Side-chain substitutions in a minibinder for a TlpA family protein

The target, a TlpA disulfide reductase family protein from Burkholderiales: MKCFALVACIIFGSNAMGADLSVGSPAPDIQAKLLDSTTVFQLSQQHGKTVIVNFWATWCAPCKAEMPTLQAYFDKHKSDGLEILSISMDDPRDLPEVRKIAQQYSFQVAIKPDANIKALGRIWRMPTTFVIDREGILRKNGQVGDAAITMTELESLVTPLLSKAQ

The starting binder, 75 residues long: GLTKREKIIKKIIKEWNKLGKKLGFAIYLDPNEDVGKLTYEEAYDIYEYFIENYPNAKELKKILEKLLEVLKKEE

In silico complex, binder last:
Amino acid sequence: MKCFALVACIIFGSNAMGADLSVGSPAPDIQAKLLDSTTVFQLSQQHGKTVIVNFWATWCAPCKAEMPTLQAYFDKHKSDGLEILSISMDDPRDLPEVRKIAQQYSFQVAIKPDANIKALGRIWRMPTTFVIDREGILRKNGQVGDAAITMTELESLVTPLLSKAQ
Amino acid sequence: GLTKREKIIKKIIKEWNKLGKKLGFAIYLDPNEDVGKLTYEEAYDIYEYFIENYPNAKELKKILEKLLEVLKKEE
């Protein structure tokens, strides 16, 4: 009876060679140079932390409307092993406006040209939010279903994933 | 430089982004990076999502159908 599970694990397919963005699968790695220009965020180096990766733009009104919610949640939980990386999809010409908006927030911010996010696929709608748990497992793919994340979903999905370190 | 086909695709993408933004749809295609890299299959997946979730946005639908038509043709 035990051999049945081994056959399913050996099947060649996209989960072996390409990005698998299914909830419950390991999140692919991403990298971003932060707006402070000397710090590099590497998702694979965030072991033990729950990570929210959020995509926005200066011209995206619903994105900017949700960012205060992300800030409030970050303030509440930043000592509970929460990291937030917010990536602007703006053109480099808009960097001054990106910086102006980012100054309102204390979570980490980058701009798309300074990031390697290809493994997340094409980000073609915004706001879009990914949640990666402390074991590096994808728990929300904002490209499927509801792209944005609400305070209700932050409390119901993300809060249970946070560290209880004492 | 861009080919004639790529110039057409870039124009359609810009039109899509401008109208979508005006109407409150934060759906985005990159007019610089996606012009040469967006495949018909990827655009079709976006189209299917769009028609299911935004059935009343007829003008946006027409713009995306124009993009699919151009991407379907190799020339």
């Amino acid at each position: 009876m035990k051999c049945f599970a081994l056959v399913a694990c050996i099947i060649f397919g996209s989960n072996a060679m390409g990005a698998d963005l299914s909830v419950g699968s390991p999140a692919p790695d991403i990298q971003a140079k932060l707006l402070d220009s000397t710090t590099v965020f590497q998702l694979s180096q965030q072991h033990g932390k729950t990570v929210i990766v959020n995509f926005w733009a200066t011209w995206c009104a619903p994105c900017k409307a949700e960012m205060p919610t992300l800030q409030a949640y970050f303030d509440k939980h930043k000592s509970d092993g929460l990291e937030i990386l917010s990536i602007s999809m703006d053109d480099p010409r808009d960097l001054p406006e990106v910086r102006k908006i980012a100054q309102q927030y204390s979570f980490q911010v980058a701009i798309k040209p300074d990031a390697n996010i290809k493994a997340l696929g094409r980000i073609w709608r915004m706001p879009t939010t990914f949640v990666i748990d402390r074991e590096g497992i994808l728990r929300k793919n904002g490209q499927v279903g509801d792209a944005a994340i609400t305070m209700t979903e932050l409390e119901s999905l993300v809060t249970p994933l946070l560290s209880k370190a004492q | 430089g861009l080919t004639k086909r790529e110039k057409i695709i870039k124009k359609i993408i810009k039109e899509w982004n401008k109208l979508g933004k005006k109407l409150g749809f934060a759906i985005y295609l990159d007019p610089n990076e996606d012009v040469g890299k967006l495949t018909y299959e990827e655009a079709y997946d976006i189209y299917e999502y769009f028609i299911e979730n935004y059935p009343n946005a007829k003008e946006l639908k027409k713009i995306l159908e124009k993009l699919l038509e151009v991407l379907k043709k190799e020339e």

The site consists mostly of target loops, which present hydrophobic Trp59, Trp124 and Met126 alongside positively charged Lys112, Arg122 and Arg125. The binder meets them with its first two helices and the connecting loop. Structures and binding changes alike are predicted by computer, not measured in the lab. Each variant is built on and compared with the reference, the best design so far, which at first is the starting binder.

Binder Phe25 lies in the loop and has no stable contact with the target. How does F25I change affinity for the target?

Prediction: It probably raises it greatly, and the variant becomes the reference. Ile25 only grazes target Trp59, so the contacts do not explain a gain this large.

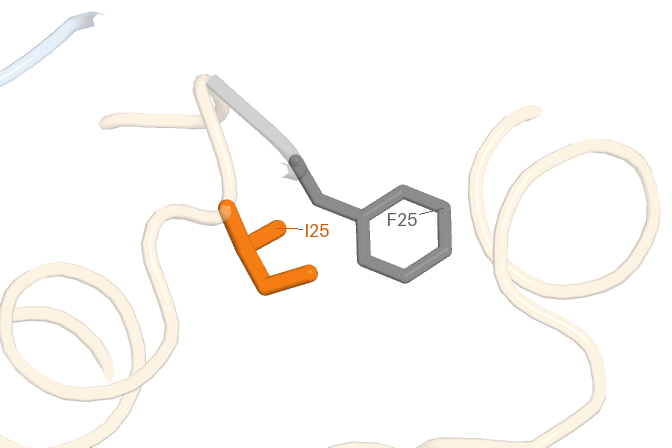
F25I, with the old side chain gray and the new one orange; target residues, blue in other close-ups, are too distant to be drawn. These views use one predicted model apiece and draw its polar contacts as dashes; a bond that most other predictions lack is treated as absent in the text.

Binder Lys21, in helix 1, rests against target Trp59, while binder Asp45, in helix 2, makes no lasting target contact. Claim: the K21R/D45G variant is a better binder than the reference. Agree or disagree?

Prediction: Disagree; modelled binding is about equal, and the reference stays. Arg21 still meets target Trp59 but lies near the like charge of target Arg93, and Gly45 adds no contact. Binder Ile27, Glu33 and Glu42 lose their contacts with target Trp124, Lys112 and Met17, respectively. The effects of the two substitutions cannot be separated.

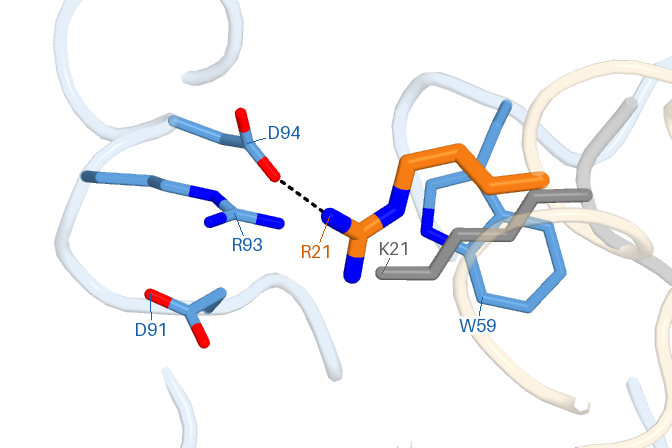
K21R with target Trp59, Asp91, Arg93 and Asp94.

Binder Tyr28, in the loop, leans on target Trp59 and shares a backbone hydrogen bond with target Trp124. Does the Y28Q variant enhance binding to the target?

Prediction: Yes, it is expected to enhance binding, and Y28Q is carried forward. Gln28 keeps both interactions, and binder Ala26 now reaches target Trp59, although binder Glu33 and Glu42 part from target Lys112 and Met17. The slimmer side chain may let the loop settle closer to Trp59.

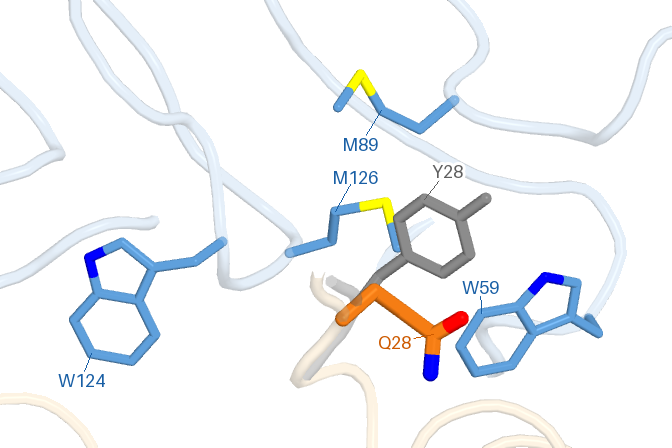
Y28Q with target Trp59, Met89, Trp124 and Met126.

Binder Ile46, in helix 2, sits against target Trp124. What happens to affinity when I46W is introduced?

Prediction: Computed affinity falls sharply, and Ile46 stays. The variant cannot be placed reliably on the target, so its contacts are unknown. An indole ring may be too bulky for the space that isoleucine fills.

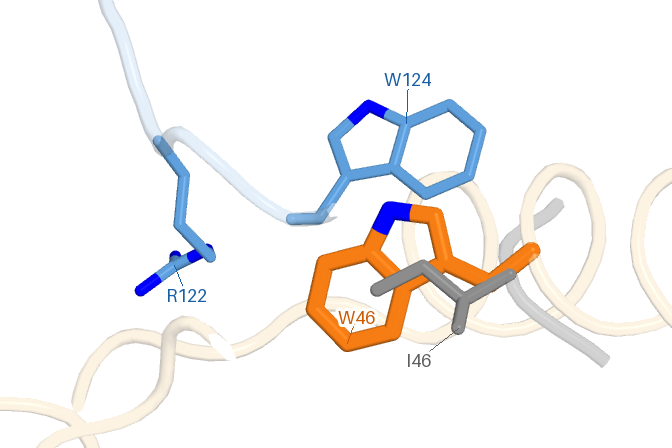
I46W with target Arg122 and Trp124.

In the current reference, binder Lys21 both touches target Trp59 and forms a salt bridge with target Asp94. How does K21E change affinity for the target?

Prediction: It probably lowers it greatly, so the reference stands. The binder adopts a different pose, with Glu21 against target Ala61. Reversing the charge likely turns attraction to Asp94 into repulsion.

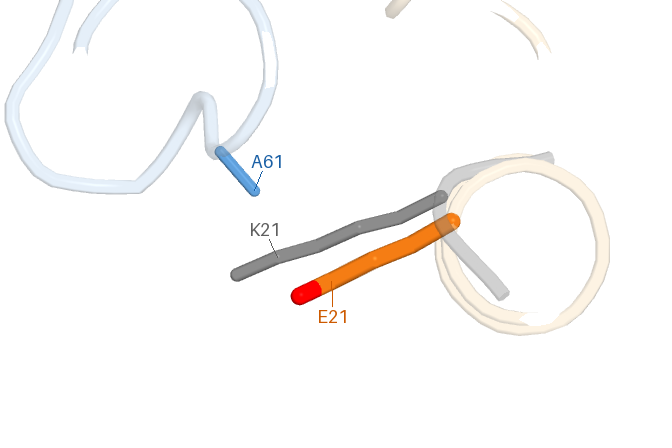
K21E with target Ala61, the reference overlaid on the variant's pose.

Binder Ile27, in the loop, makes hydrophobic contact with target Trp124. Claim: the I27W variant is a better binder than the reference. Agree or disagree?

Prediction: Disagree; it is predicted to bind far worse and is set aside. No dependable arrangement of the complex emerges. As at binder position 46, a large ring plausibly crowds target Trp124.

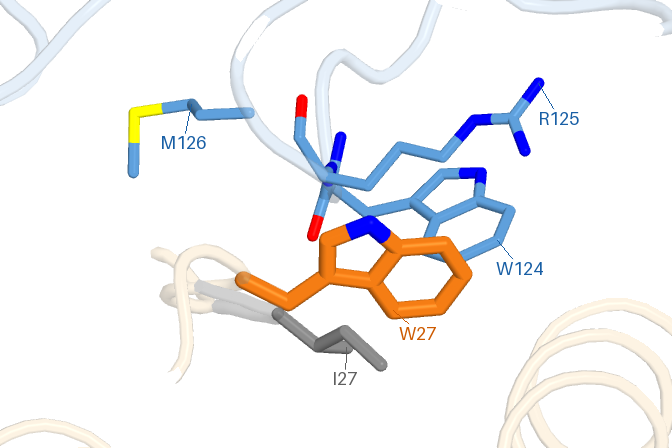
I27W with target Trp124, Arg125 and Met126, the variant overlaid on the reference's pose.

Binder Lys21, which meets target Trp59 and Asp94 from helix 1, can also be exchanged for an uncharged aromatic residue. Does the K21Y variant enhance binding?

Prediction: No, it greatly reduces modelled binding, and Lys21 is retained. The binder sits differently, with Tyr21 against target Ala61 and Pro62. Since glutamate also fares poorly, while arginine is tolerated in K21R/D45G, this position seems to favor a long, positively charged side chain.

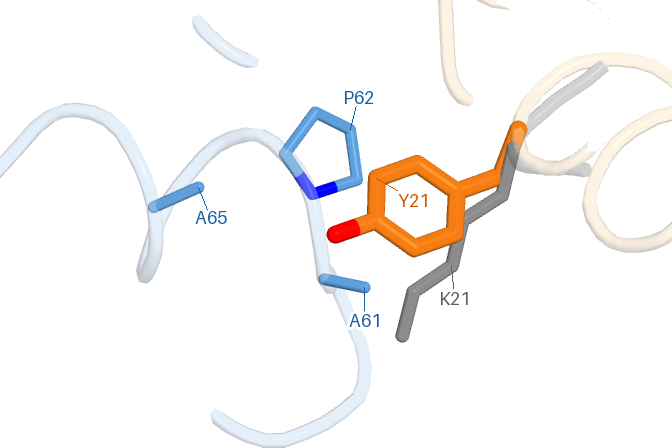
K21Y with target Ala61, Pro62 and Ala65, the reference overlaid on the variant's pose.

Binder Asp30, in the loop, forms a salt bridge with target Lys112. What happens to affinity when D30S is introduced?

Prediction: Expected affinity falls steeply, and the reference is unchanged. In a different pose, Ser30 touches target Trp124 and hydrogen bonds with it, backbone to backbone. Neutral serine cannot replace the charge pair, which probably helps hold the loop in register.

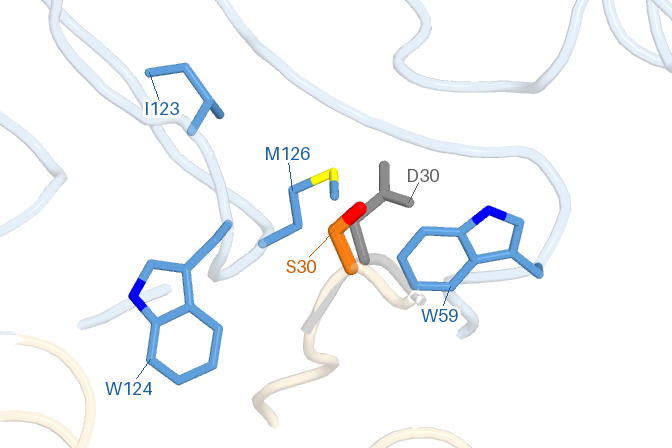
D30S with target Trp59, Ile123, Trp124 and Met126, the reference overlaid on the variant's pose.

In the binder loop, Ala26 contacts target Trp59, Cys60 and Met126 and shares a backbone hydrogen bond with Met126. Binder Lys37, further along, only brushes target Arg122. How does A26P/K37S change affinity for the target?

Prediction: It probably raises it, and both substitutions enter the reference. Pro26 keeps the interactions with target Cys60 and Met126, though not Trp59. Ser37 hydrogen bonds to target Arg122 through its backbone and side chain. Proline may stiffen the loop, and serine removes a positive charge near the arginine, but neither can be credited alone.

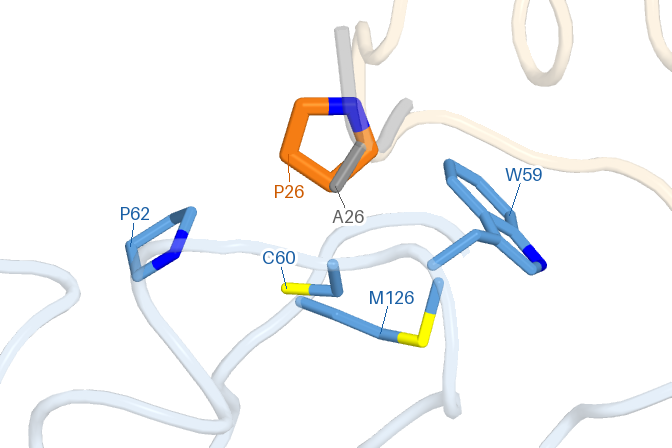
A26P with target Trp59, Cys60, Pro62 and Met126.

Binder Pro26 now lies against target Cys60 and Met126, and binder Ile46 against target Trp124. Claim: the P26I/I46F variant is a better binder than the reference. Agree or disagree?

Prediction: Disagree; computed binding is far worse, and neither substitution is kept. There is no trustworthy pose from which to read contacts. A looser loop, crowding at helix 2, or both could be responsible.

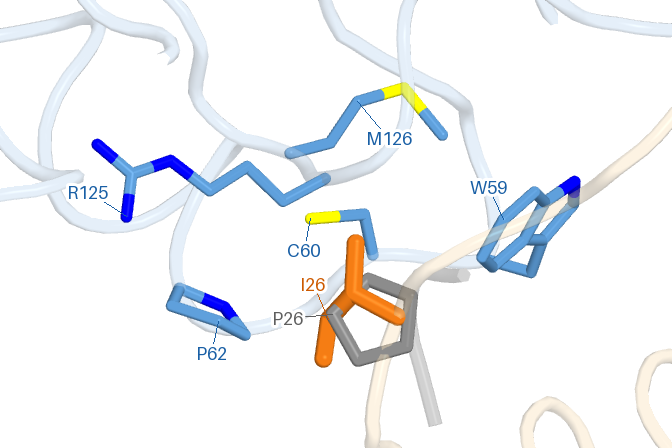
P26I with target Trp59, Cys60, Pro62, Arg125 and Met126.

Now only binder Ile46, the helix 2 partner of target Trp124, is replaced. Does the I46F variant enhance binding?

Prediction: No, it strongly reduces predicted binding, so Ile46 remains. Phe46 still touches target Trp124, but binder Ser37 loses its hydrogen bonds to target Arg122. Taken with I46W, this suggests that aromatic bulk here disturbs the neighboring fit. I46F could also account for the preceding result, leaving the effect of P26I unknown.

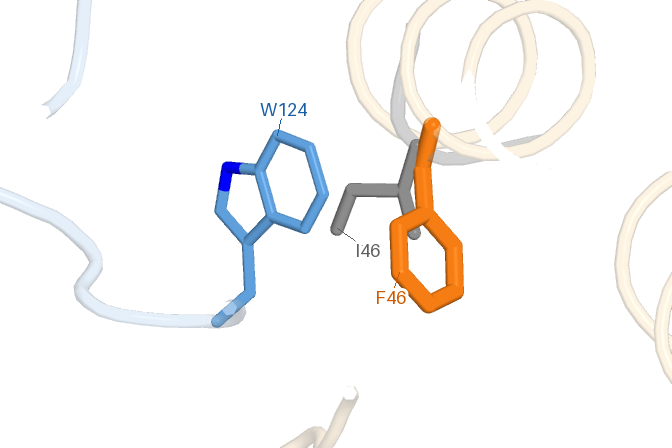
I46F with target Trp124.

Binder Glu33, in the loop, currently lies alongside target Lys118. What happens to affinity when E33Y is introduced?

Prediction: Modelled affinity drops sharply, and the variant is discarded. Tyr33 contacts target Lys112 and Arg122, with a backbone hydrogen bond to the latter, and the pose shifts. Binder Ile13, Lys21 and Gln28 gain contacts with target Trp124, Ala61 and Cys60, respectively. However, Lys21 leaves target Trp59 and Asp94, and binder Pro26 leaves Cys60. The new contacts apparently fail to make up for those displaced.

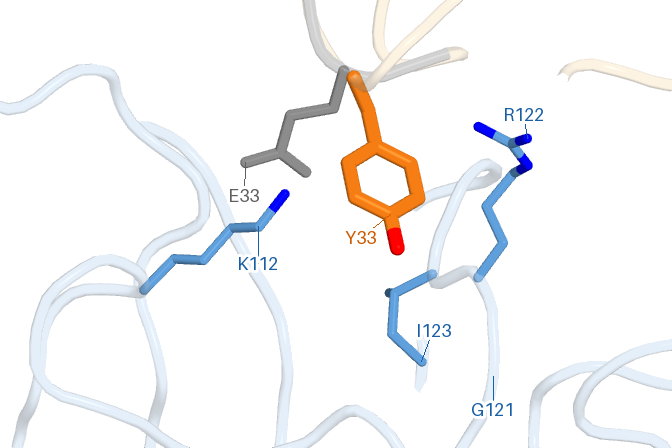
E33Y with target Lys112, Gly121, Arg122 and Ile123, the reference overlaid on the variant's pose.

Binder Leu29, in the loop, has only glancing contact with target Arg122 and Trp124. How does L29E change affinity for the target?

Prediction: It probably lowers it greatly, and Leu29 is kept. The variant's placement is too uncertain to assign contacts. Leucine may support the loop's shape from a sheltered position where a charge would be costly.

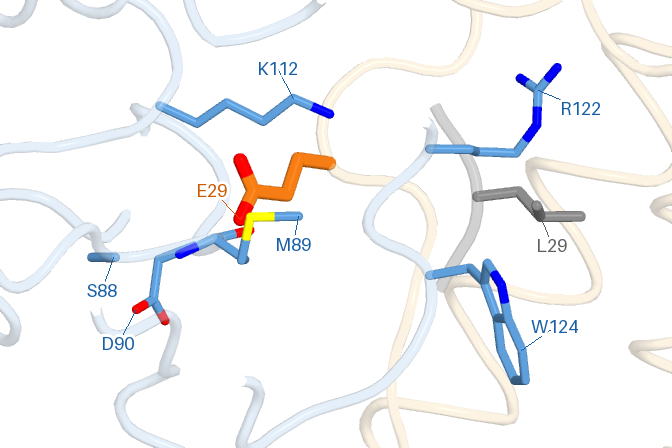
L29E with target Ser88, Met89, Asp90, Lys112, Arg122 and Trp124, the variant overlaid on the reference's pose.

Binder Gly24, early in the loop, just reaches target Trp59. Claim: the G24W variant is a better binder than the reference. Agree or disagree?

Prediction: Disagree; it is expected to bind worse, and the reference stays. Trp24 rests on target Trp59 and Ala61, and binder Gln28 gains a hydrogen bond to the backbone of target Met89. These additions do not explain the decline. Perhaps the loop needs a backbone conformation that glycine adopts more easily.

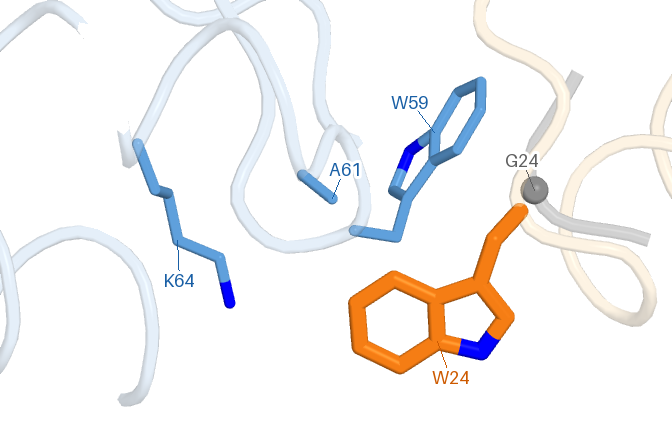
G24W with target Trp59, Ala61 and Lys64.

Binder Glu33, the loop residue beside target Lys118, can be shortened without changing its charge. Does the E33D variant enhance binding?

Prediction: No, computed binding is essentially unaltered, and Glu33 remains. Asp33 forms a salt bridge with target Lys118. Set beside E33Y, this suggests that either acid suits these positive surroundings better than a large neutral ring.

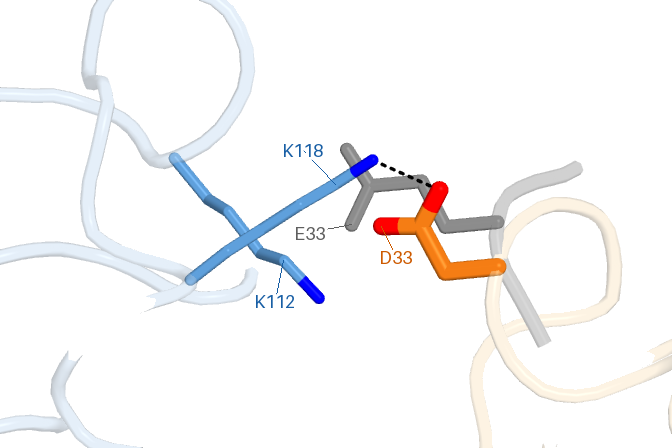
E33D with target Lys112 and Lys118.

Binder Ser37 hydrogen bonds from the loop to target Arg122. What happens to affinity when S37D is introduced?

Prediction: Expected affinity holds about steady, so Ser37 stays. Asp37 keeps the backbone hydrogen bond and forms a salt bridge with Arg122. Binder Asp34 and Glu42 already pair with that arginine, so another acid may add little.

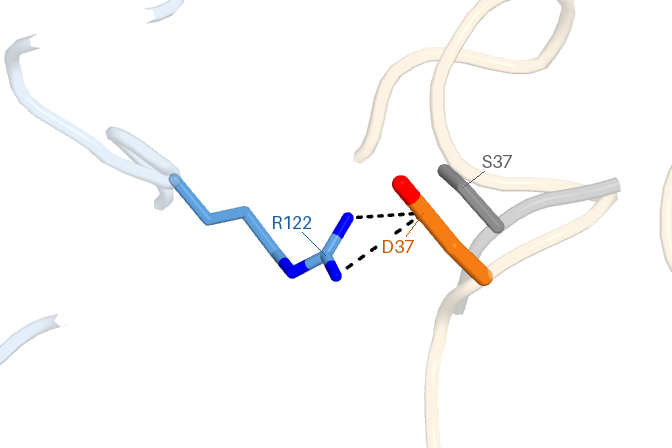
S37D with target Arg122.

The best design overall carries F25I/A26P/Y28Q/K37S. It is predicted to bind far better than the starting binder, and its interface is modelled with confidence.

Its sequence: GLTKREKIIKKIIKEWNKLGKKLGIPIQLDPNEDVGSLTYEEAYDIYEYFIENYPNAKELKKILEKLLEVLKKEE

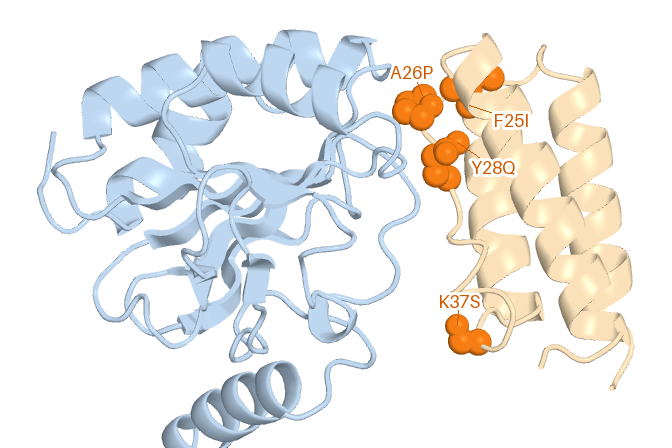
The whole final complex, with the target pale blue, the binder pale orange and the side chains that differ from the start shown as orange spheres.

The predictions favor a binder whose loop forms backbone hydrogen bonds from positions 26 and 28 to target Met126 and Trp124. Around these bonds, they prefer binder Ile25 to phenylalanine, and binder Gln28 to tyrosine against target Trp59. Binder Pro26, against target Cys60 and Met126, is favored jointly with Ser37. Target Trp124 is covered by binder Ile27, Ile46 and Tyr49, with branched aliphatic side chains preferred at the first two.

The favored charges complement the target's: a long positive side chain at binder position 21 for target Trp59 and Asp94, an acid at 30 for target Lys112, and either acid at 33 for target Lys118. Target Arg122 is held by binder Asp34, Leu38 and Glu42, together with a small polar residue, serine or aspartate, at 37.

In the binder, the predictions argue against tryptophan at 24 or 27, aromatic rings at 21, 33 or 46, an acid at 21 or 29, and loss of the acid at 30. They favor preserving the loop's fit and the existing charge pairs over adding bulk to reach more of the target.